A binder for this site has to fit a surface where charged, polar and oily side chains lie close together, and each kind asks for different chemistry from its partner. The target is listed as "Flagellin, PadR, transcription factor, DNA.8A", and the sequence shown may be just one domain of it.

Target sequence: MRKDIPLHQYPKDVQIATHMIGLNYKRPYIRHGRRYYKPYRNYFCSALSGPDYETLRKMEKKGYVVSGKPGEKGIYFWMTREGLDWLGEKIRIRIHDPRD

Starting nanobody (VHH): QVQLVESGGGLVQAGGSLRLSCAASGFTYPPTSVHWYRQAPGKEREWVAAIRLSDGSTHYADSVKGRFTISRDNAKNTVYLQMNSLKPEDTAVYYCNVYAISSDNYLLSYWGQGTQVTVSS

Here is the predicted structure of the unmutated complex.
Amino acid sequence: MRKDIPLHQYPKDVQIATHMIGLNYKRPYIRHGRRYYKPYRNYFCSALSGPDYETLRKMEKKGYVVSGKPGEKGIYFWMTREGLDWLGEKIRIRIHDPRD
Amino acid sequence: QVQLVESGGGLVQAGGSLRLSCAASGFTYPPTSVHWYRQAPGKEREWVAAIRLSDGSTHYADSVKGRFTISRDNAKNTVYLQMNSLKPEDTAVYYCNVYAISSDNYLLSYWGQGTQVTVSS
């Protein structure tokens, strides 16, 4: 049986993914006993090194995120549909496509 | 207007090879990466491979590693999927999926119409 787990107890890739789509600030809604979330944002700007960067690079190698060109602000990552589906399975939430 | 045209699909015997093409045009913002997905009848869509256009780095699903190669032709705005050692379980419609980043830093995603690959035993 899958249990609700506090965010800080999830693996780091799940924690970063929830942050990328704003789920650490907004709660999912419930419809017909199932949890849903529509992201209002989809991005993460990472330094070009460190544990966040390494985690995001591993996610990129699985197709869960895509990255932009490195710049003065670091490097941006975005969740793909595949990544959103992966995250939804891990946290038991159906994640809609982000807004434009 | 963005246009993505996949081609190169067809019928091939197991063990054979095909090369799929994804030709892209009409982008306001330069593409940042290109992905291939596939979907067999009655199954969920499956991510297959990706190339990051800034540095040419590539990534593959475990089910295709060592058999499929994604590459690009910089001169033609075209990305290829070379599929070797094909198996019947590779039978699917293959979709090109192109990402670009808007000036407002939003991820834009574009899909082609798909090309059928059928691998017979």

Every structure and every effect on binding described here comes from computation, with nothing measured. Residues are numbered sequentially along each chain, without an antibody numbering scheme.

The binder starts with all three of its binding loops on the target. In CDR1, H35 rests on target V66. In CDR2, R52 forms a salt bridge with target E60, and H59 lies against target E60 and K61. CDR3 reaches target V66, Y76, W78, T80 and D100, while framework W47 meets target K62, G63 and E82. Each variant is made from, and compared with, the best design so far, called the working design. All swaps are in the binder.

What happens with Y99→L in CDR3? Predicted affinity falls. The tyrosine spans target V66 and T80, whereas leucine reaches only V66, and binder L107 loses its own contact with that valine. A ring seems to cover this stretch better than a shorter, branched chain, and Y99 stays.

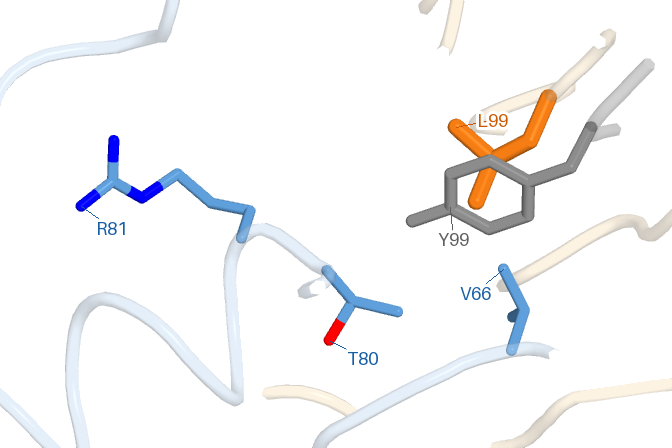
Y99→L is shown beside target V66, T80 and R81, with the old side chain in gray, the new one in orange and target residues in blue. The close-ups each come from a single predicted structure, whose polar contacts are dashed; only those that persist from model to model count as bonds in the text.

How does I101→F, also in CDR3, fare? Predicted affinity falls sharply. Isoleucine sits against W78 on a target strand, but with phenylalanine the binder cannot be placed reliably. The rigid ring may be too bulky here, though there are no dependable new contacts to confirm it.

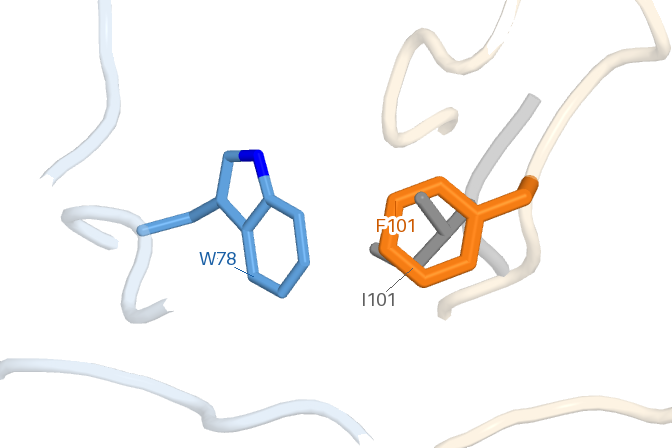
I101→F is laid onto the earlier design's pose, next to target W78.

What does L107→S do in the same loop? It brings a large fall in predicted affinity. Leucine touches both V66 and W78 of the target, and the serine variant has no trustworthy bound arrangement. A small hydroxyl side chain probably leaves this nonpolar patch poorly covered.

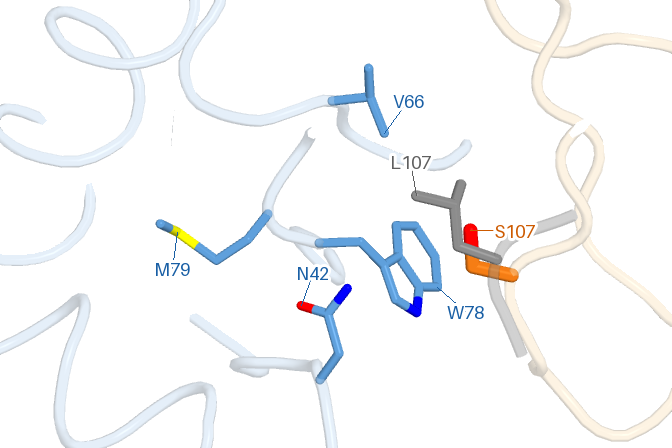
L107→S appears with target N42, V66, W78 and M79.

What if T32→Y in CDR1, R52→K in CDR2 and I101→N in CDR3 come together? Predicted affinity falls steeply. Where threonine only grazes target S67, Y32 lies on target G68 and W78. K52 behaves like the arginine, pairing with target E60 and hydrogen bonding to S67 near the like charge of R57. Binder Y37 and Y99 gain hydrogen bonds to the target backbone at E82 and R81, respectively. N101, however, gives up the isoleucine's hold on target W78. That loss may outweigh the gains, but no swap is tested alone.

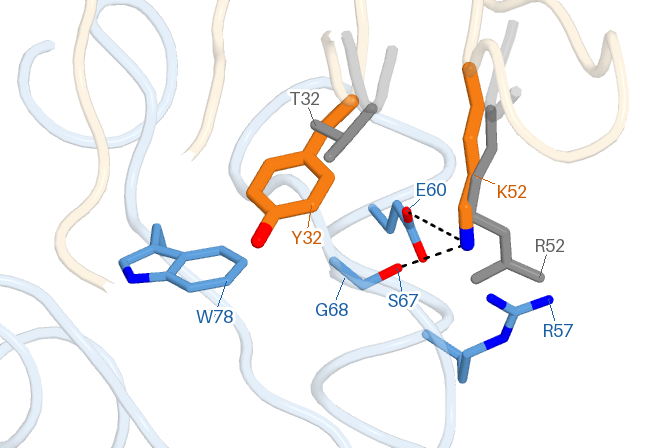
R52→K and T32→Y are drawn with target R57, E60, S67, G68 and W78.

How do the CDR3 swaps I101→V, N105→D and L107→V work as a set? Predicted affinity falls. V101 still touches target W78. D105 contacts and hydrogen bonds to that tryptophan, but lacks the asparagine's contact with target Y76. V107 keeps target W78 and loses V66. Elsewhere, binder Y106 gains target P98, while H35 leaves target V66 and W47 leaves target G63 and E82. The cost may lie in this thinner packing overall.

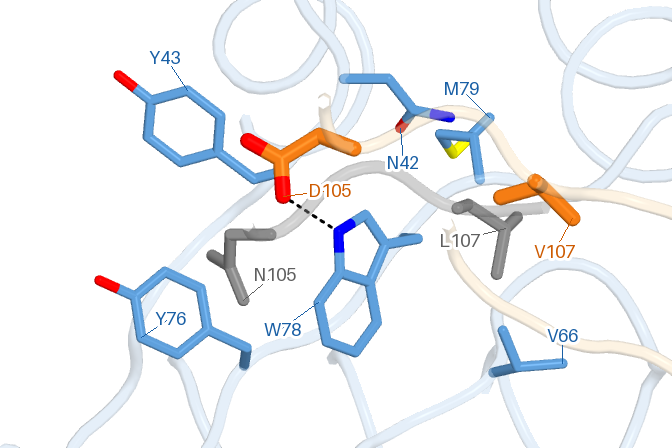
L107→V and N105→D are shown near target V66, Y76 and W78.

What follows from L107→K? Predicted affinity falls a long way. In place of leucine's contacts with target V66 and W78, there is no convincing complex. Lysine has a long hydrocarbon stem, but its charged tip is probably costly to bury against those residues.

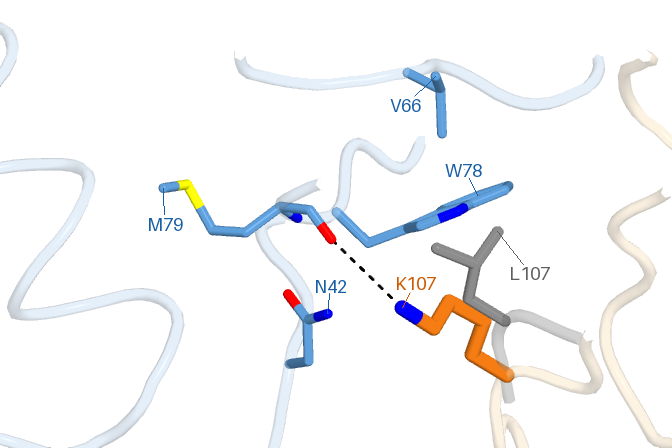
Target N42, V66, W78 and M79 accompany L107→K.

Does Y99→F make a difference? Predicted affinity is essentially unchanged, and the working design keeps tyrosine. Phenylalanine covers the same target V66 and T80, and binder W47 adds a contact with target K61. Taken with the leucine variant, this suggests that the ring matters much more than its hydroxyl.

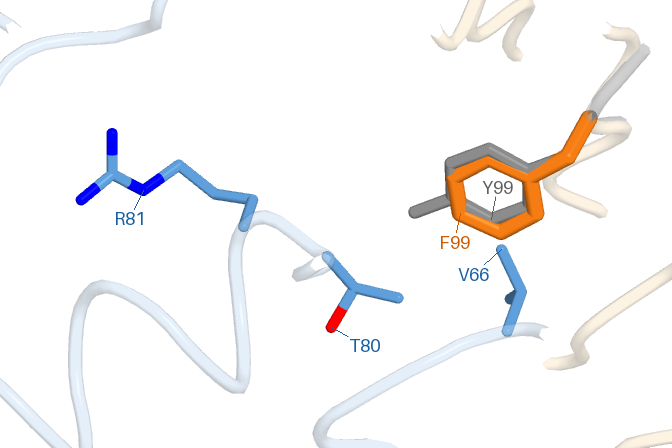
Y99→F is seen with target V66, T80 and R81.

What comes of R52→W in CDR2? Predicted affinity falls markedly. Arginine pairs with E60 on a target helix and hydrogen bonds to target S67, despite the positive target R57 nearby. Tryptophan hydrogen bonds to E60 and presses against target E60, G63 and V66, and the binder shifts. Binder Y37, H59 and Y99 gain hydrogen bonds to the target backbone, but H35 loses target V66 and W47 loses target K62 and G63. The new contacts apparently cannot replace the salt bridge and the original fit.

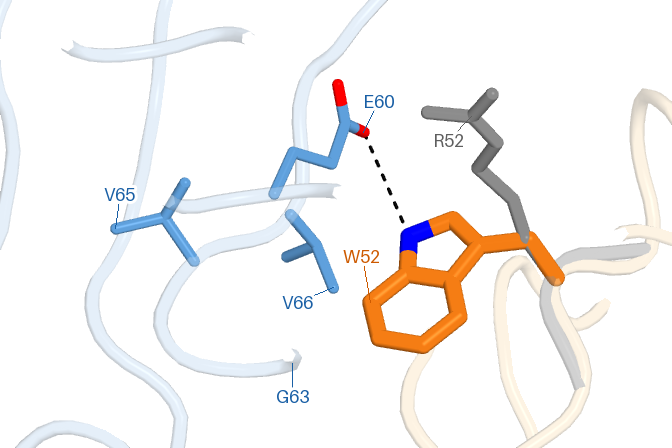
R52→W is shown with target E60, G63, V65 and V66, with the old binder laid onto the new pose.

What about R52→E together with Y99→A and Y106→R in CDR3? The fall in predicted affinity is large, and the binder's position becomes uncertain. The original residues meet target E60, the V66 and T80 pair, and D100, respectively. Facing E60 with another acid and removing the ring at binder position 99 are both plausible causes, but their effects cannot be separated.

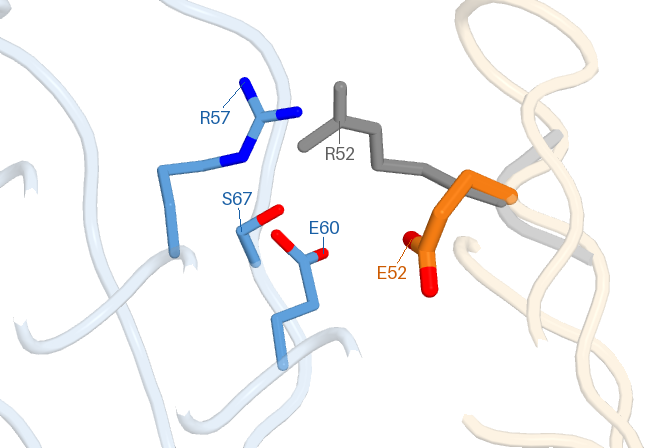
R52→E is laid onto the earlier design's pose beside target R57, E60 and S67.

How does CDR3 respond to I101→T, N105→H and L107→V? Predicted affinity falls heavily, with no reliable bound structure. All three original residues contact target W78, N105 through a backbone hydrogen bond. Changing them at once may undo the loop's fit around that tryptophan.

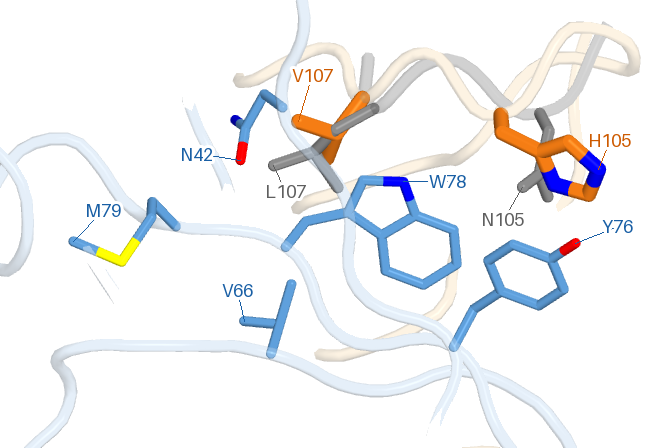
N105→H and L107→V appear near target V66, Y76 and W78.

What does T32→I do in CDR1? Predicted affinity rises, and this variant becomes the working design. Threonine only brushes target S67, whereas isoleucine settles against target W78. Both side chains branch close to the backbone, but isoleucine has an ethyl group in place of the hydroxyl, which likely suits the broad tryptophan ring.

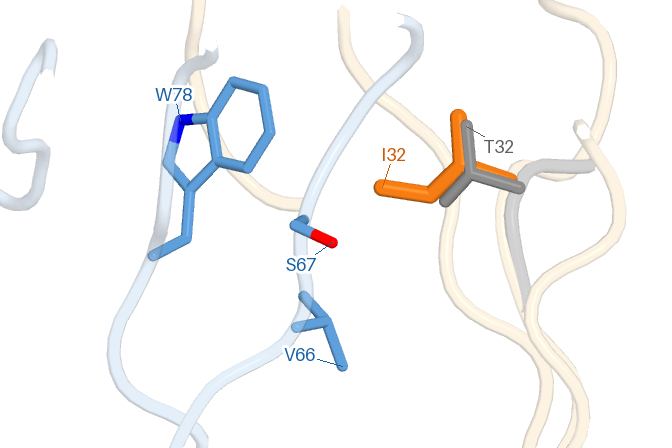
T32→I is drawn with target V66, S67 and W78.

With I32 in place, what is the effect of H35→Y in CDR1 plus I101→V and L107→Y in CDR3? Predicted affinity falls sharply. The old side chains together cover target V66 and W78, and the new set yields no dependable placement. Two added tyrosines may crowd the patch, although no single swap can be blamed.

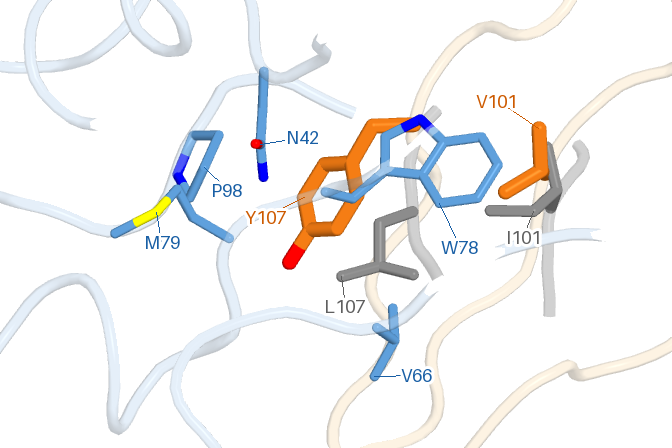
L107→Y and I101→V are shown with target V66, W78 and P98.

Where does Y99→T lead? Predicted affinity falls. Threonine scarcely reaches target V66 and misses T80, both of which tyrosine covers, and binder H35 also slips off V66. As with leucine, the smaller side chain seems unable to do the ring's job.

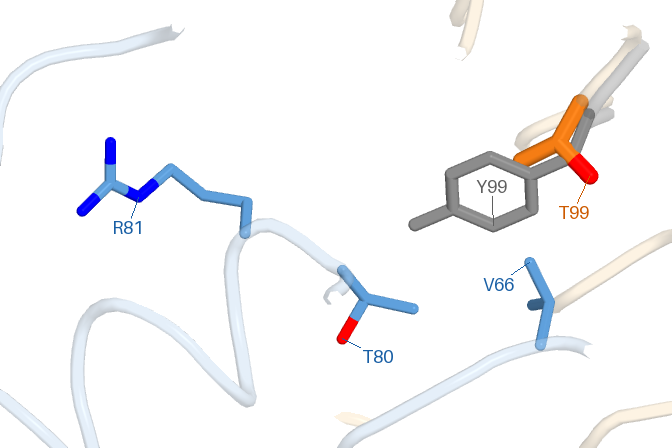
Y99→T appears alongside target V66, T80 and R81.

How does L107→E compare with the working design? Predicted affinity falls far below it. Leucine's packing with target V66 and W78 gives way to a complex that cannot be modelled with confidence. Serine, lysine and glutamate all behave alike, which points to a need for nonpolar surface here.

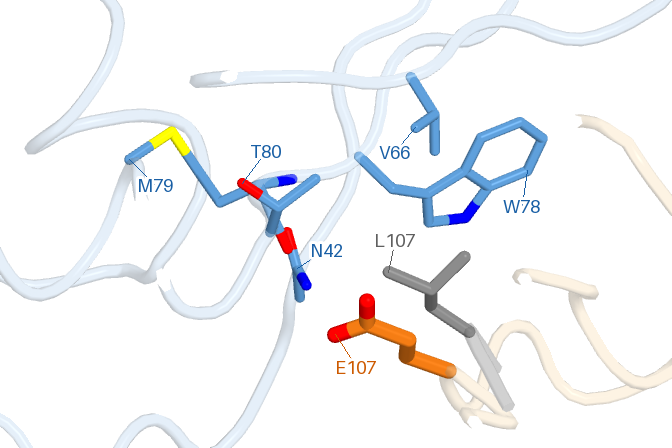
L107→E is laid onto the earlier design's pose near target V66, W78 and T80.

What results from H59→Y in CDR2 with Y106→R and L107→I in CDR3? Predicted affinity holds about level, so these swaps are not carried forward. Y59 keeps the contacts with target E60 and K61 and adds a hydrogen bond to target R57. R106 lies against target D100, as tyrosine does. I107 keeps target W78 but loses V66, which binder I32 now touches, and binder R52 loses its packing against target S67. The gains and losses may simply cancel.

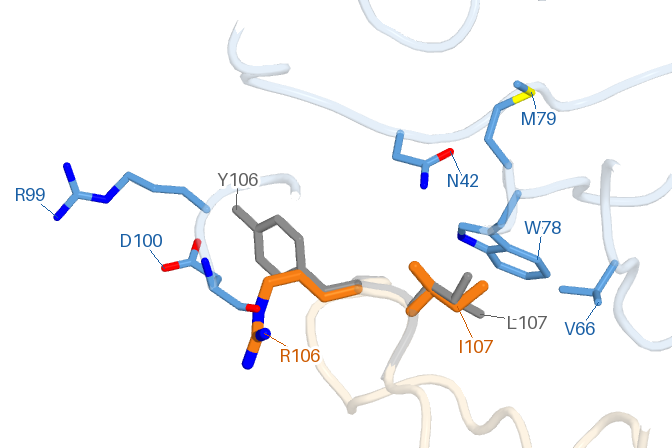
L107→I and Y106→R are drawn with target V66, W78, R99 and D100.

What happens when S54→F in CDR2 joins I101→V and S102→D in CDR3? Predicted affinity rises, and all three swaps enter the working design. S54 touches only target K69, while F54 lies along the target loop of G68, K69 and P70. V101 preserves the contact with target W78. S102 has no stable partner, but D102 forms a salt bridge with target R99, and binder Y106 lets go of target D100. Both the wider loop contact and the new charge pair could help, and their shares are unknown.

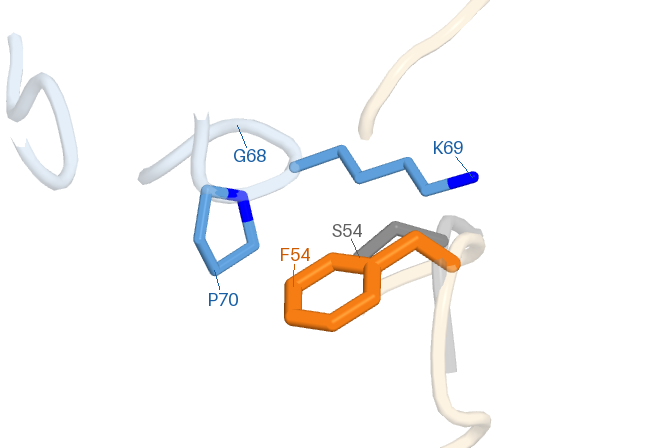
S54→F is shown beside target G68, K69 and P70.

How do I32→T, H59→F and L107→M, one in each loop, play out? Predicted affinity falls. T32 leaves target W78 and again only skims S67, while F59 retains target E60 and K61. M107 holds target W78 without V66, and binder N105 loses its packing on the tryptophan. Undoing the earlier gain at position 32 probably contributes, though the other swaps may too.

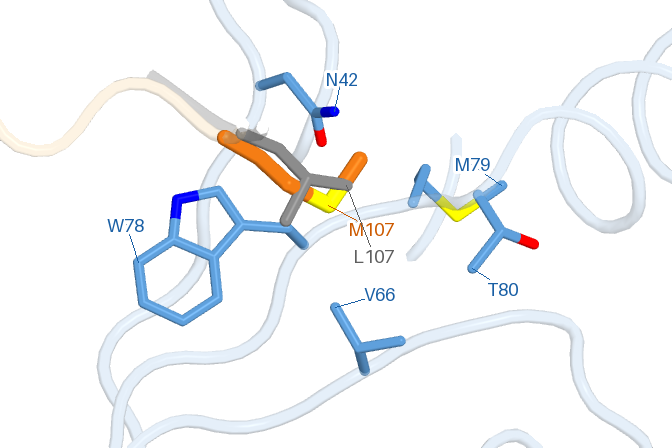
L107→M appears with target V66, W78 and T80.

What is the effect of S33→G in CDR1 with D102→E and L107→F in CDR3? There is a fall in predicted affinity. Glycine loses serine's faint touch on target V66, and E102 loses the salt bridge to target R99 despite having the same charge. F107 covers target V66 and W78, as leucine does. Binder D104 takes over from N105 in touching target Y76 and making a backbone hydrogen bond to W78, N105 comes off both, and binder H35 gains target G63. The lost charge pair and an apparent rearrangement of CDR3 are both possible causes.

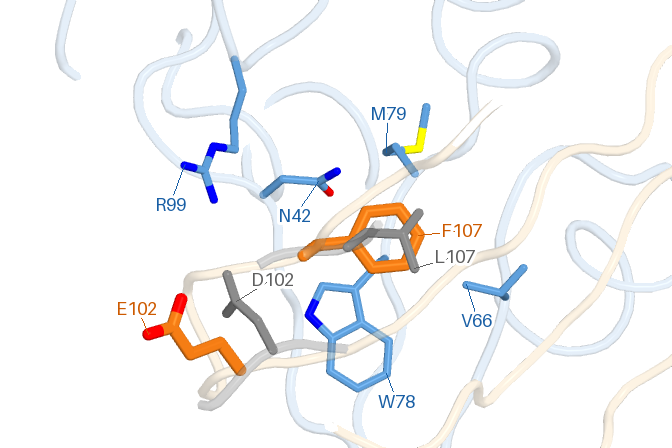
L107→F and D102→E are shown with target V66, W78 and R99.

The best design overall carries T32→I, S54→F, I101→V and S102→D. Its predicted affinity is far above that of the starting nanobody, and its interface is modelled with confidence.

Final sequence: QVQLVESGGGLVQAGGSLRLSCAASGFTYPPISVHWYRQAPGKEREWVAAIRLFDGSTHYADSVKGRFTISRDNAKNTVYLQMNSLKPEDTAVYYCNVYAVDSDNYLLSYWGQGTQVTVSS

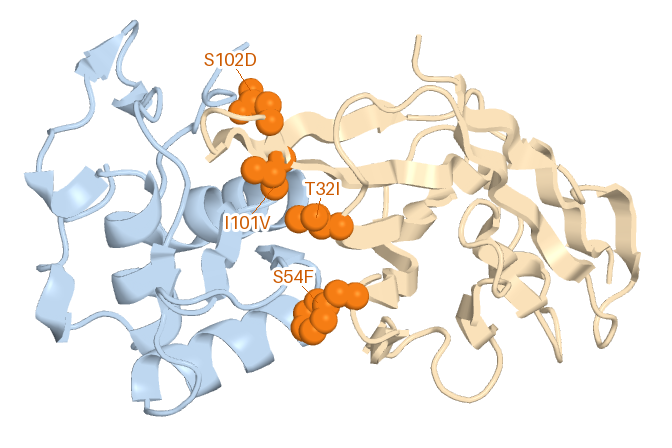
The whole final complex shows the target in pale blue and the binder in pale orange, with side chains that differ from the start as orange spheres.

The predictions favor a binder that covers target V66 and W78 with nonpolar side chains of moderate size. Binder I32 and a valine or isoleucine at 101 lie on the tryptophan, L107 bridges both target residues, and H35 and N105 complete the fit. Binder position 99 does best with an aromatic ring, tyrosine or phenylalanine, spanning target V66 and T80.

Around this core, the favored design pairs binder R52 with target E60 and keeps W47 and H59 against the neighbouring target helix. It also lays binder F54 along target G68 to P70 and pairs binder D102 with target R99, two features supported only as part of a group. The predictions argue against small polar or charged residues at binder position 107, smaller side chains without a ring at 99, phenylalanine at 101 and tryptophan at 52. Extra hydrogen bonds elsewhere do not appear to make up for disturbing the packing on target V66 and W78.